Tuning a minibinder against a Paracoccaceae DUF6841 protein

The surface covered on this target, a DUF6841 domain-containing protein from Paracoccaceae, is mostly a helical stretch near its C-terminus, with aromatic and aliphatic side chains in the middle and charged ones toward either end. A 92-residue minibinder lies against it, mainly through its second and third helices.

Target sequence: MAREIETFIEGYRKSLGEGDIESVVAAYRLPLPVIRPDRTVMVTEARVLHAEITKIIDTYRWAGMRTIAIGGLRIDGFDPGMHMVSLTWRPLNEIGEEVAAVDVTYAVRRTMGGARIAAVVAHNEERRRDPLISAWYHQLTSQVAEARRGKT

Starting binder: GPEEKAKRFPELMEQWRAAAAKIYDLIEQIKKASGAERSRLINELFDAMNEAFSIYQQIIAVYQGTEEEARGLDEIAEEAKSIYEQVMAIMN

Computed backbone of the complex, before any changes:
């Protein structure tokens, strides 16, 4: 039971890190409540979910993400068909530095087609965005310096 | 070729300036916004920063090192620093 959920999360991690939008979207069931500190959004259409996943992946990519790691994984089972999964997503750049750290909790439900995310609790703290902004600036200025030195 | 790159550089610099202006405009809007509106504007800001980065990469690809082009890169670096400082300030 816990192994099934761990396998599901590892597959999701791989899809997310590779930017496989279709596989990431397929991990969810609709309708999907997304609970944020200030409001809850009900995602009812696959095209809306696809757009949101695309935005997340695009943001990590321009920040320099090459892979993504899991921190603080916790799986709490209520019965064979329902688990709460808490973790920190840690997108990493080419040298293994975090470009973001995002805490999330998923409600994972087992279906006939396998495990699916049925609800999301998302945390959005200003401090988690600082690494993305810094990565933008660092990559831009380091490339200017390299170009000025004649590395083309 | 080298002649094509030299013609592209000033065109791309104009695109960079337009993208930077959009980023500055979004920063000003975010300063005045709250709640869900602020969250949406911040997402637009990240989209605009991504666009600016893409334009910048094209500029680097056509850079040939003339004195005029070097001044262009210096302008970009100064603007990137300004954008970084202002974005960090509004995120606090």
């Amino acid at each position: 039971m816990a192994r099934e959920i761990e396998t599901f999360i590892e597959g999701y991690r791989k899809s997310l890190g590779e930017g496989d939008i279709e596989s990431v979207v397929a991990a969810y069931r609709l309708p999907l409540p997304v609970i944020r500190p200030d409001r809850t959004v009900m995602v009812t259409e696959a095209r809306v979910l696809h757009a949101e996943i695309t935005k997340i992946i695009d943001t990590y990519r321009w920040a320099g993400m090459r892979t993504i790691a899991i921190g603080g994984l916790r799986i709490d089972g209520f019965d064979p068909g329902m688990h709460m999964v808490s973790l920190t997503w840690r997108p990493l750049n080419e040298i293994g530095e975090e470009v973001a750290a995002v805490d999330v909790t998923y409600a994972v439900r087992r279906t006939m087609g396998g495990a699916r995310i049925a609800a999301v609790v998302a945390h959005n703290e200003e401090r988690r965005r600082d690494p993305l902004i810094s990565a933008w600036y660092h990559q831009l200025t380091s490339q200017v310096a390299e170009a000025r030195r004649g590395k083309t | 070729g080298p002649e094509e790159k030299a013609k592209r550089f000033p065109e791309l610099m104009e695109q960079w300036r337009a993208a930077a202006a959009k980023i500055y405009d979004l920063i000003e809007q975010i300063k005045k916004a709250s709640g869900a509106e602020r969250s949406r504007l911040i997402n637009e800001l990240f989209d605009a920063m991504n666009e600016a980065f893409s334009i910048y990469q094209q500029i680097i690809a056509v850079y040939q090192g003339t004195e005029e082009e070097a001044r262009g890169l210096d302008e970009i670096a100064e603007e990137a620093k300004s954008i970084y400082e202002q974005v960090m300030a509004i995120m606090n």

All the structures and binding outcomes here come from computational prediction, and none has been measured.

At the start, binder helix 2 presents F46, M49, F53 and Y56, while helix 3 presents A80, I83, Y84 and M88, among others. Between them they cover target I133, W136, Y137 and L140. Every replacement is made in the binder, and every step is built on and compared with the running best, initially the starting design. Residue numbers above 92 always belong to the target.

Step 1, A80→Y + N92→K, is predicted to diminish binding. A80 sits against target W136 and L140, whereas the terminal N92 has no stable partner. The variant cannot be placed reliably, so it is only an inference that tyrosine is too bulky for position 80.

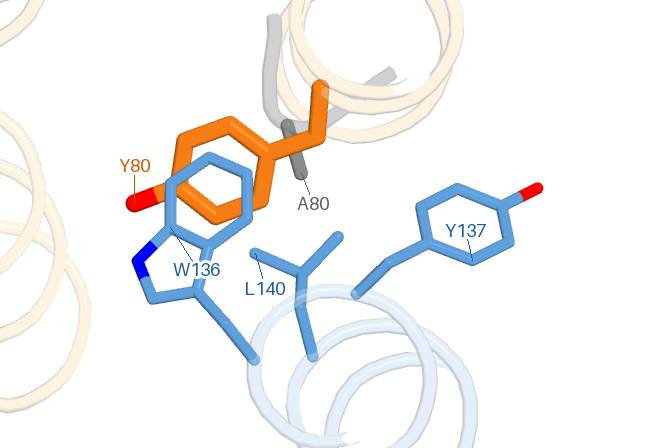
A80→Y beside target W136, Y137 and L140, with the old side chain in gray, the new one in orange and target residues in blue. In every panel, a dashed line is a polar contact in that particular model; the text counts only contacts that most of the models share.

In step 2, F46→K + K81→S is also predicted to diminish binding. F46 rests on target R129 and I133, and K81 on Y137. No dependable arrangement emerges afterward. Lysine near R129 could be repelled, and serine may be too short to cover Y137, but the pair does not separate these effects.

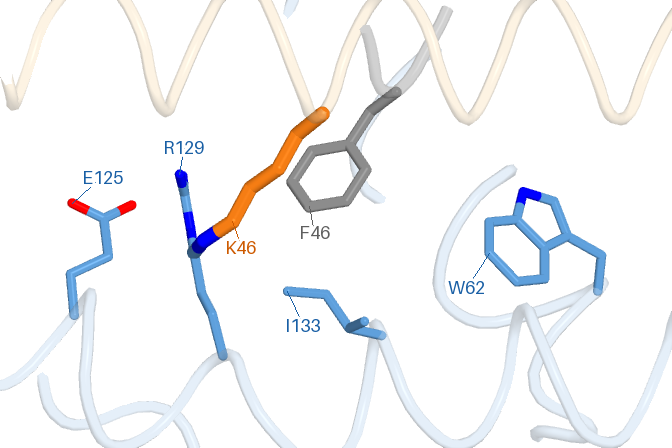
F46→K with target W62, E125, R129 and I133.

Step 3 makes I42→N + A80→I, and predicted binding is essentially unchanged, so the starting design stays. Position 42 in helix 2 only grazes the target with either side chain. I80 keeps W136 and L140 and adds Y137, while binder W16 leaves L140 and Y56 loses its hydrogen bond to that residue's backbone. The gain and losses may cancel.

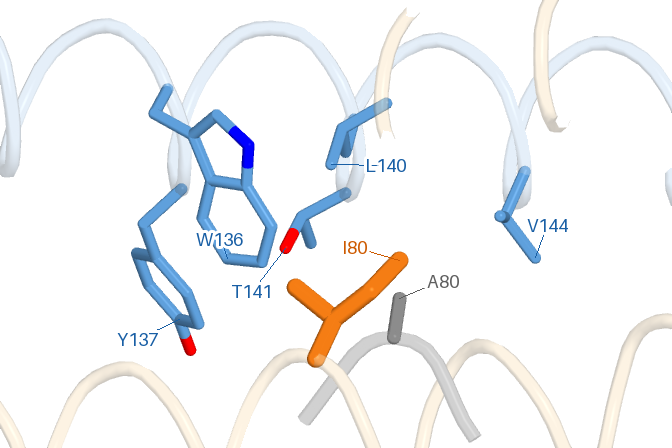
A80→I among target W136, Y137, L140, T141 and V144.

With F46→D + A80→E, step 4 is predicted to diminish binding sharply. Acids replace side chains that lay against I133, W136 and L140, and the complex has no trustworthy geometry. The cost of burying charge against these nonpolar groups is a likely reason.

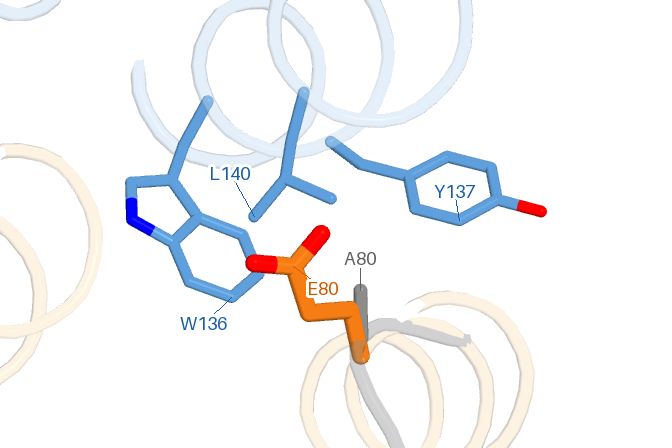
A80→E, superimposed on the earlier design's pose, near target W136, Y137 and L140.

Step 5, N50→G + V87→A, is predicted to boost binding and becomes the running best. N50 in helix 2 leaned on target W62, which glycine only brushes, and A87 in helix 3 still meets I133. Elsewhere, binder W16 reaches W136 and binder A36 reaches target D38. Smaller side chains may let the helices settle differently, though neither replacement can be credited alone.

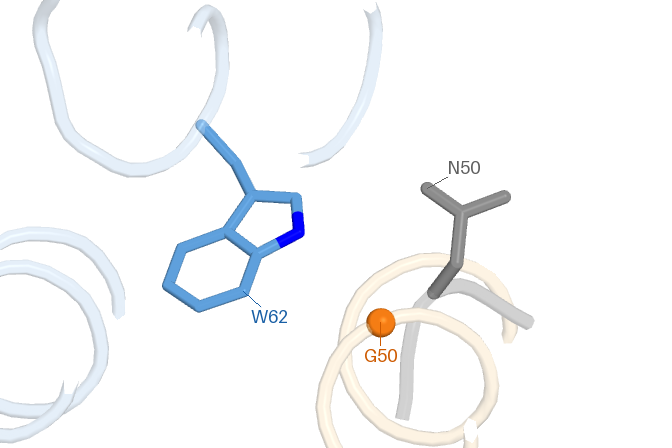
N50→G next to target W62.

For step 6, Q57→Y + I83→A, the prediction is greatly diminished binding. Q57 in helix 2 only skimmed Q143, but I83 lay directly against W136. Alanine could leave that tryptophan poorly covered, or the new tyrosine could crowd the interface; without a reliable bound structure, both are guesses.

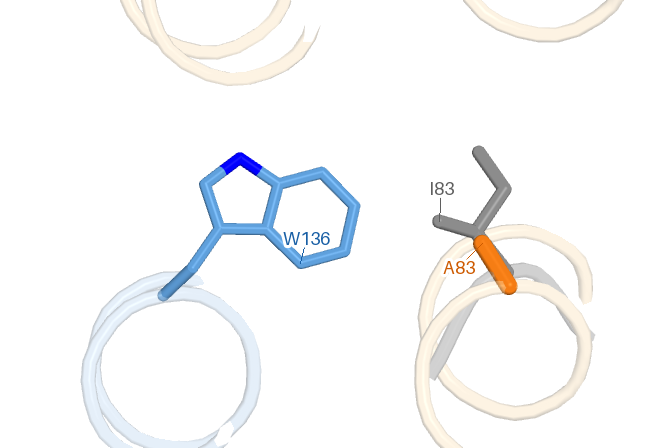
I83→A next to target W136.

Step 7 combines Y63→Q + Y84→V and is predicted to diminish binding severely. Y63, in the loop between helices 2 and 3, touched A147, and Y84 spread over I133, S134 and Y137. The variant's placement is uncertain, but removing both rings plausibly takes support from widely separated parts of the interface.

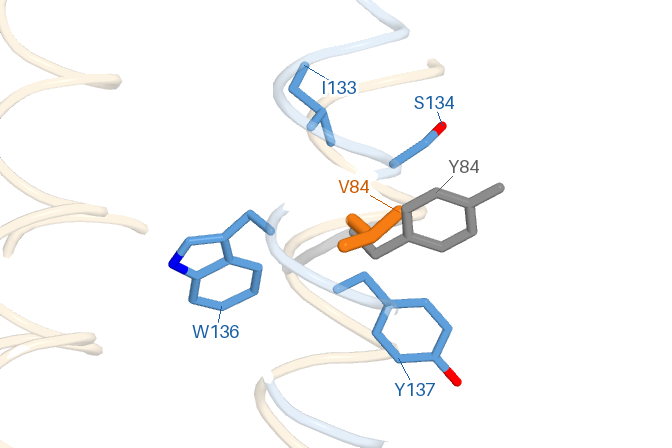
Y84→V, superimposed on the earlier design's pose, with target I133, S134, W136 and Y137.

Step 8, Y56→A + A87→V, leaves predicted binding about level and is not kept. Y56 covered L140, Q143 and V144 and hydrogen-bonded to the target backbone, whereas alanine scarcely reaches L140. Binder neighbors seem to compensate: Q57 hydrogen-bonds to Q143, and I60 meets Q143 and V144. Position 87 stays on I133, although some packing elsewhere is lost.

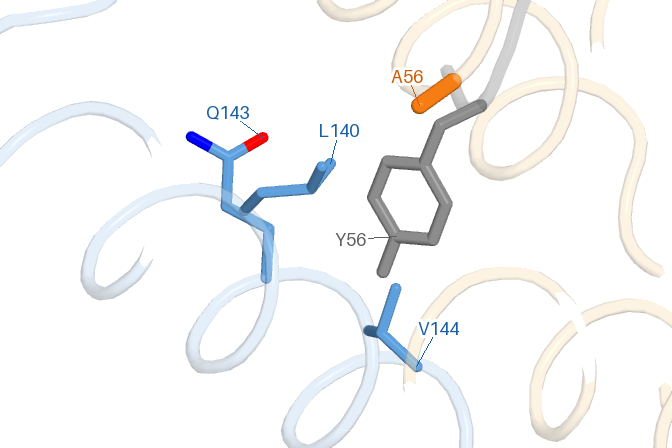
Y56→A facing target L140, Q143 and V144.

In step 9, D47→Q + Y84→W is predicted to diminish binding. D47 in helix 2 formed a salt bridge with target K55, which neutral glutamine cannot reproduce. W84 still covers I133 and Y137 and hydrogen-bonds to S134, while binder A36 loses target D38. The missing charge pair is a reasonable suspect, but the larger ring may contribute.

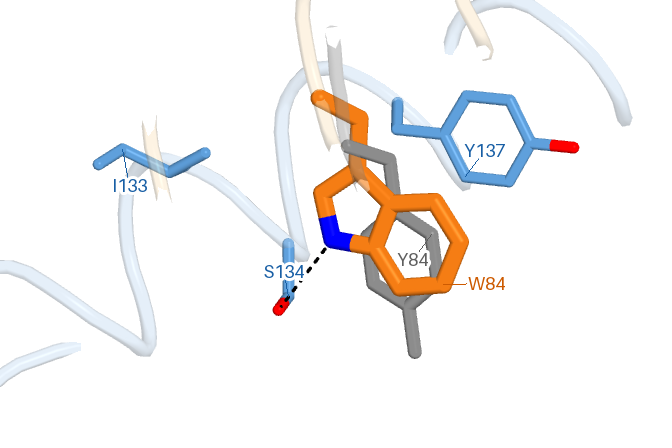
Y84→W against target I133, S134 and Y137.

Step 10 brings Y84→K + M88→R, which is predicted to boost binding strongly and is carried forward. K84 retains the packing on I133 and Y137, presumably through its long hydrocarbon stem. M88 simply lay against D130 and I133; arginine keeps I133, forms a salt bridge with D130 and hydrogen-bonds to S134. This edge of the nonpolar patch appears to suit long side chains with charged tips. Binder D47 also gains packing against target K55, as L73 does against V144.

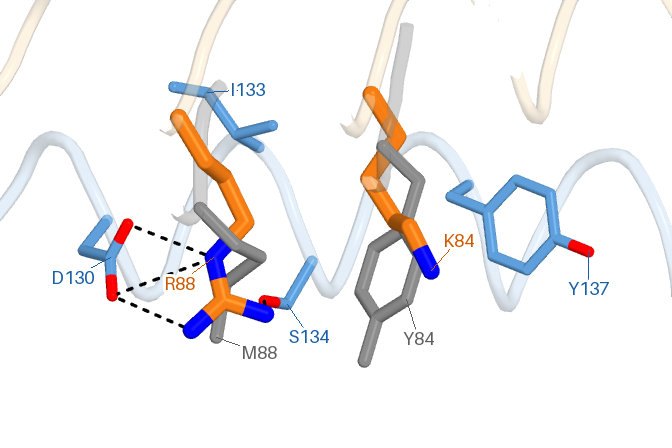
Y84→K + M88→R with target D130, I133, S134 and Y137.

D74→N + A80→G, in step 11, is predicted to diminish binding substantially. The salt bridge from D74 in helix 3 to R148 becomes a hydrogen bond, and glycine gives up most of alanine's contact with W136, Y137 and L140. Glycine can also destabilize a helix. New hydrogen bonds elsewhere apparently do not cover the cost.

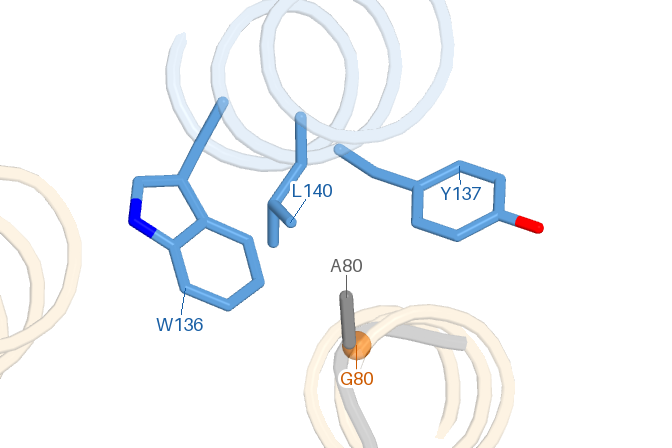
A80→G beside target W136, Y137 and L140.

Step 12 is F46→Y + F53→L, and predicted binding is again much diminished. Y46 keeps R129 and L132 but loses I133, while L53 keeps target W62, Q139 and L140 but loses W136. Binder L73 and A80 shed contacts too. Both replacements look conservative, yet the fit here seems to depend on shape as well as hydrophobicity.

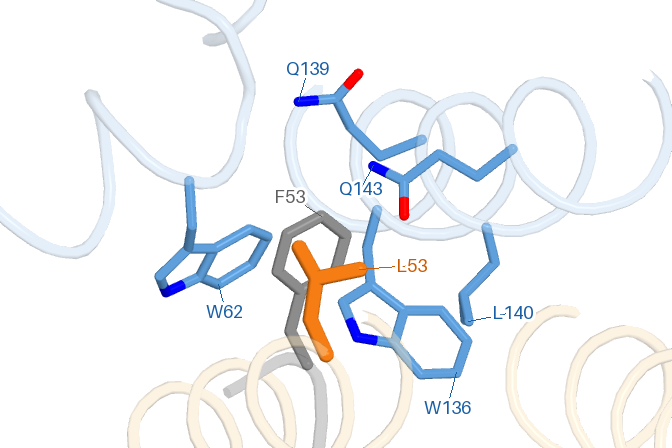
F53→L among target W62, W136, Q139, L140 and Q143.

Step 13, A36→R + I83→L, is predicted to diminish binding markedly. Binder A36, early in helix 2, sat against target D38; arginine hardly touches it and forms no salt bridge despite the opposite charge. L83 meets W136 as isoleucine did. These modest contact changes do not explain so large a drop.

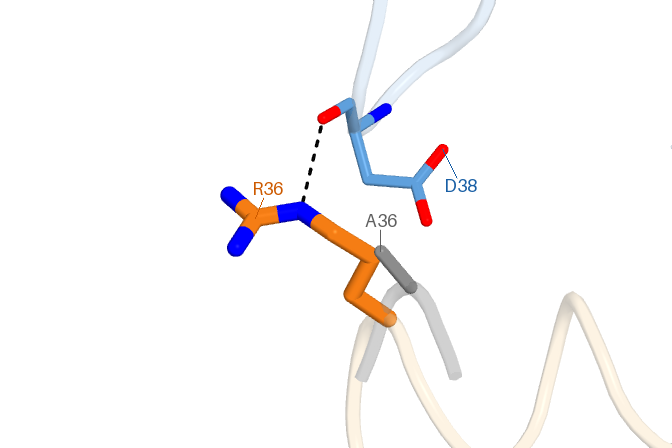
Binder A36→R near target D38.

In step 14, A87→V + R88→H is predicted to diminish binding steeply. Histidine hydrogen-bonds to D130 but lacks arginine's salt bridge and its contacts with I133 and S134. V87 still touches I133, though binder M49 no longer does. Because A87→V was also part of the neutral step 8, the shorter, mostly uncharged histidine is the likelier cause.

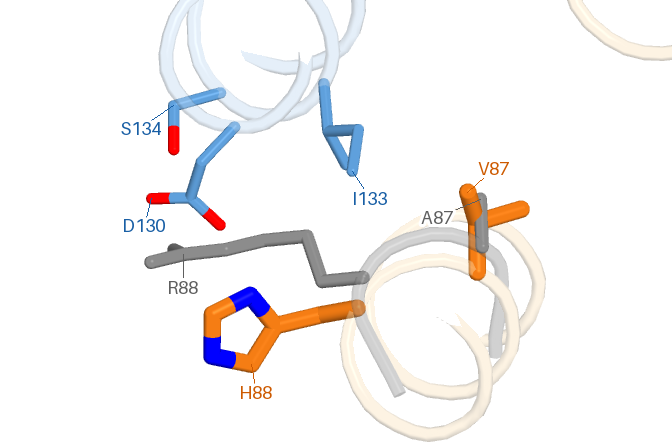
A87→V + R88→H with target D130, I133 and S134.

For Y63→D + D74→W, step 15, the expected result is heavily diminished binding. D63 trades packing on A147 and R148 for a salt bridge and other contacts with K151. W74 loses the R148 salt bridge and finds no lasting partner, and binder L73 comes away from V144 and R148. Gaining K151 seems a poor exchange for releasing R148.

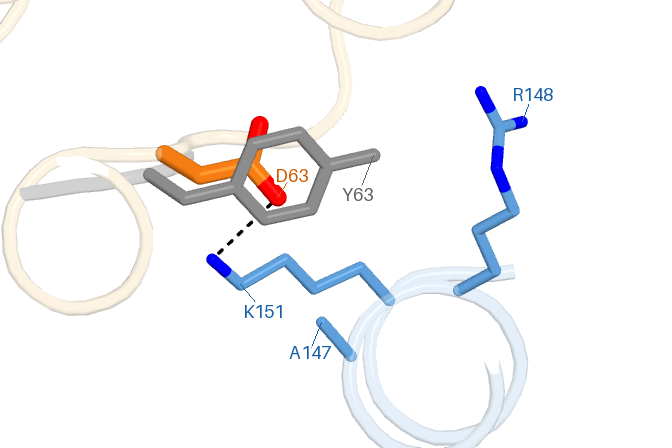
Y63→D beside target A147, R148 and K151.

Step 16, N43→D + Y56→V, is predicted to boost binding and becomes the running best. N43 in helix 2 only grazed R128, whereas aspartate forms salt bridges with target R36 and R39, both in strands. V56 keeps L140 but gives up tyrosine's hydrogen bonds, while binder F53 reaches Q143 and I60 covers Q143 and V144. Step 8 suggests that shrinking position 56 is roughly neutral, so the new charge pairing is the more plausible source of the gain.

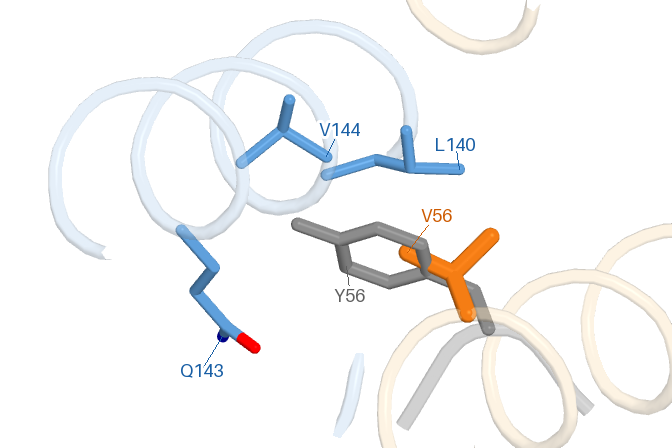
Y56→V facing target L140, Q143 and V144.

With F46→T + Y63→F, step 17 is predicted to diminish binding. F46 spanned R129, L132 and I133, but threonine makes only glancing contact with target T59, W62 and L132. F63 holds A147 and R148 without K151, and binder R88 loses its hydrogen bond to S134. The lost ring at 46 probably matters most.

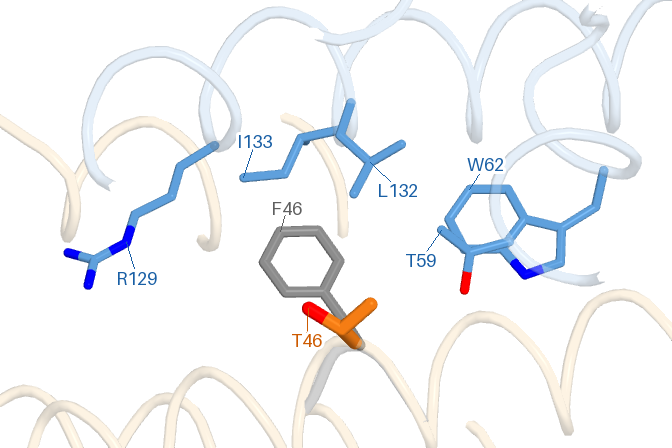
F46→T with target T59, W62, R129, L132 and I133.

Step 18 makes M49→F + F53→E and is predicted to diminish binding greatly. F49 retains W136 but loses I133. E53 hydrogen-bonds to target W62 and Q143 while abandoning W136, Q139 and L140. Binder D43 also loses its salt bridge to target R39, although binder R38 gains one to E126. Added polar contacts apparently cannot replace the central nonpolar packing.

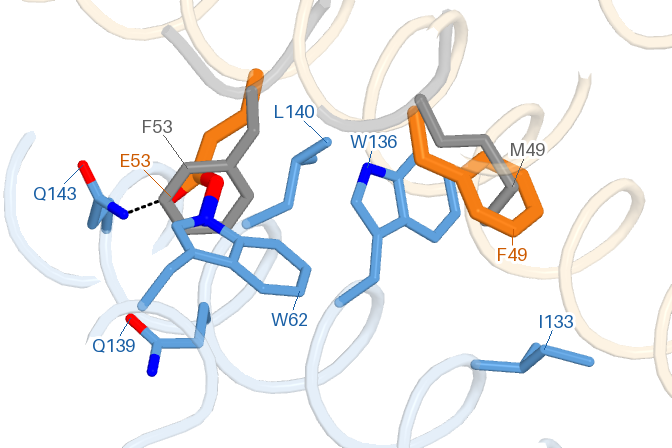
M49→F + F53→E among target W62, I133, W136, Q139, L140 and Q143.

The best design overall is the one from step 16, carrying N43→D + N50→G + Y56→V + Y84→K + V87→A + M88→R. Together these are predicted to boost binding greatly over the start, and the interface is modelled with confidence.

Final binder: GPEEKAKRFPELMEQWRAAAAKIYDLIEQIKKASGAERSRLIDELFDAMGEAFSIVQQIIAVYQGTEEEARGLDEIAEEAKSIKEQARAIMN

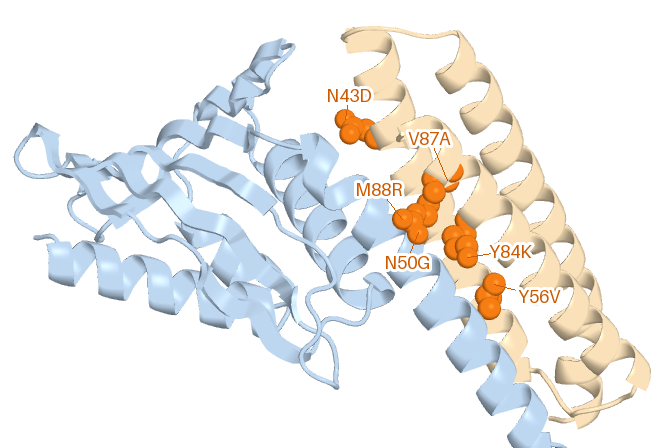
The whole final complex, with the target in pale blue, the binder in pale orange and side chains that differ from the start as orange spheres.

For this target, the predictions favor closely fitted nonpolar cover over I133, W136, Y137 and L140. In the binder that means phenylalanine at 46 and 53, methionine at 49, isoleucine at 83 and alanine at 80, where isoleucine also appears tolerated. Small residues suit 50 and 87, and 56 can shrink when I60 takes over the neighboring surface. Since the replacements came in pairs, these individual preferences remain inferences.

Around that center, the predictions favor complementary charges: binder D43 toward target R36 and R39, binder D47 toward target K55, and binder D74 toward R148, with Y63 packed nearby. Long basic side chains suit 84 and 88; R88 holds I133 and S134 in the final model, although its earlier salt bridge to D130 is not evident there. They argue against putting charge at 46, 53 or 80, using glycine or tyrosine at 80, removing the acids at 47 and 74, and trading established packing for new polar contacts.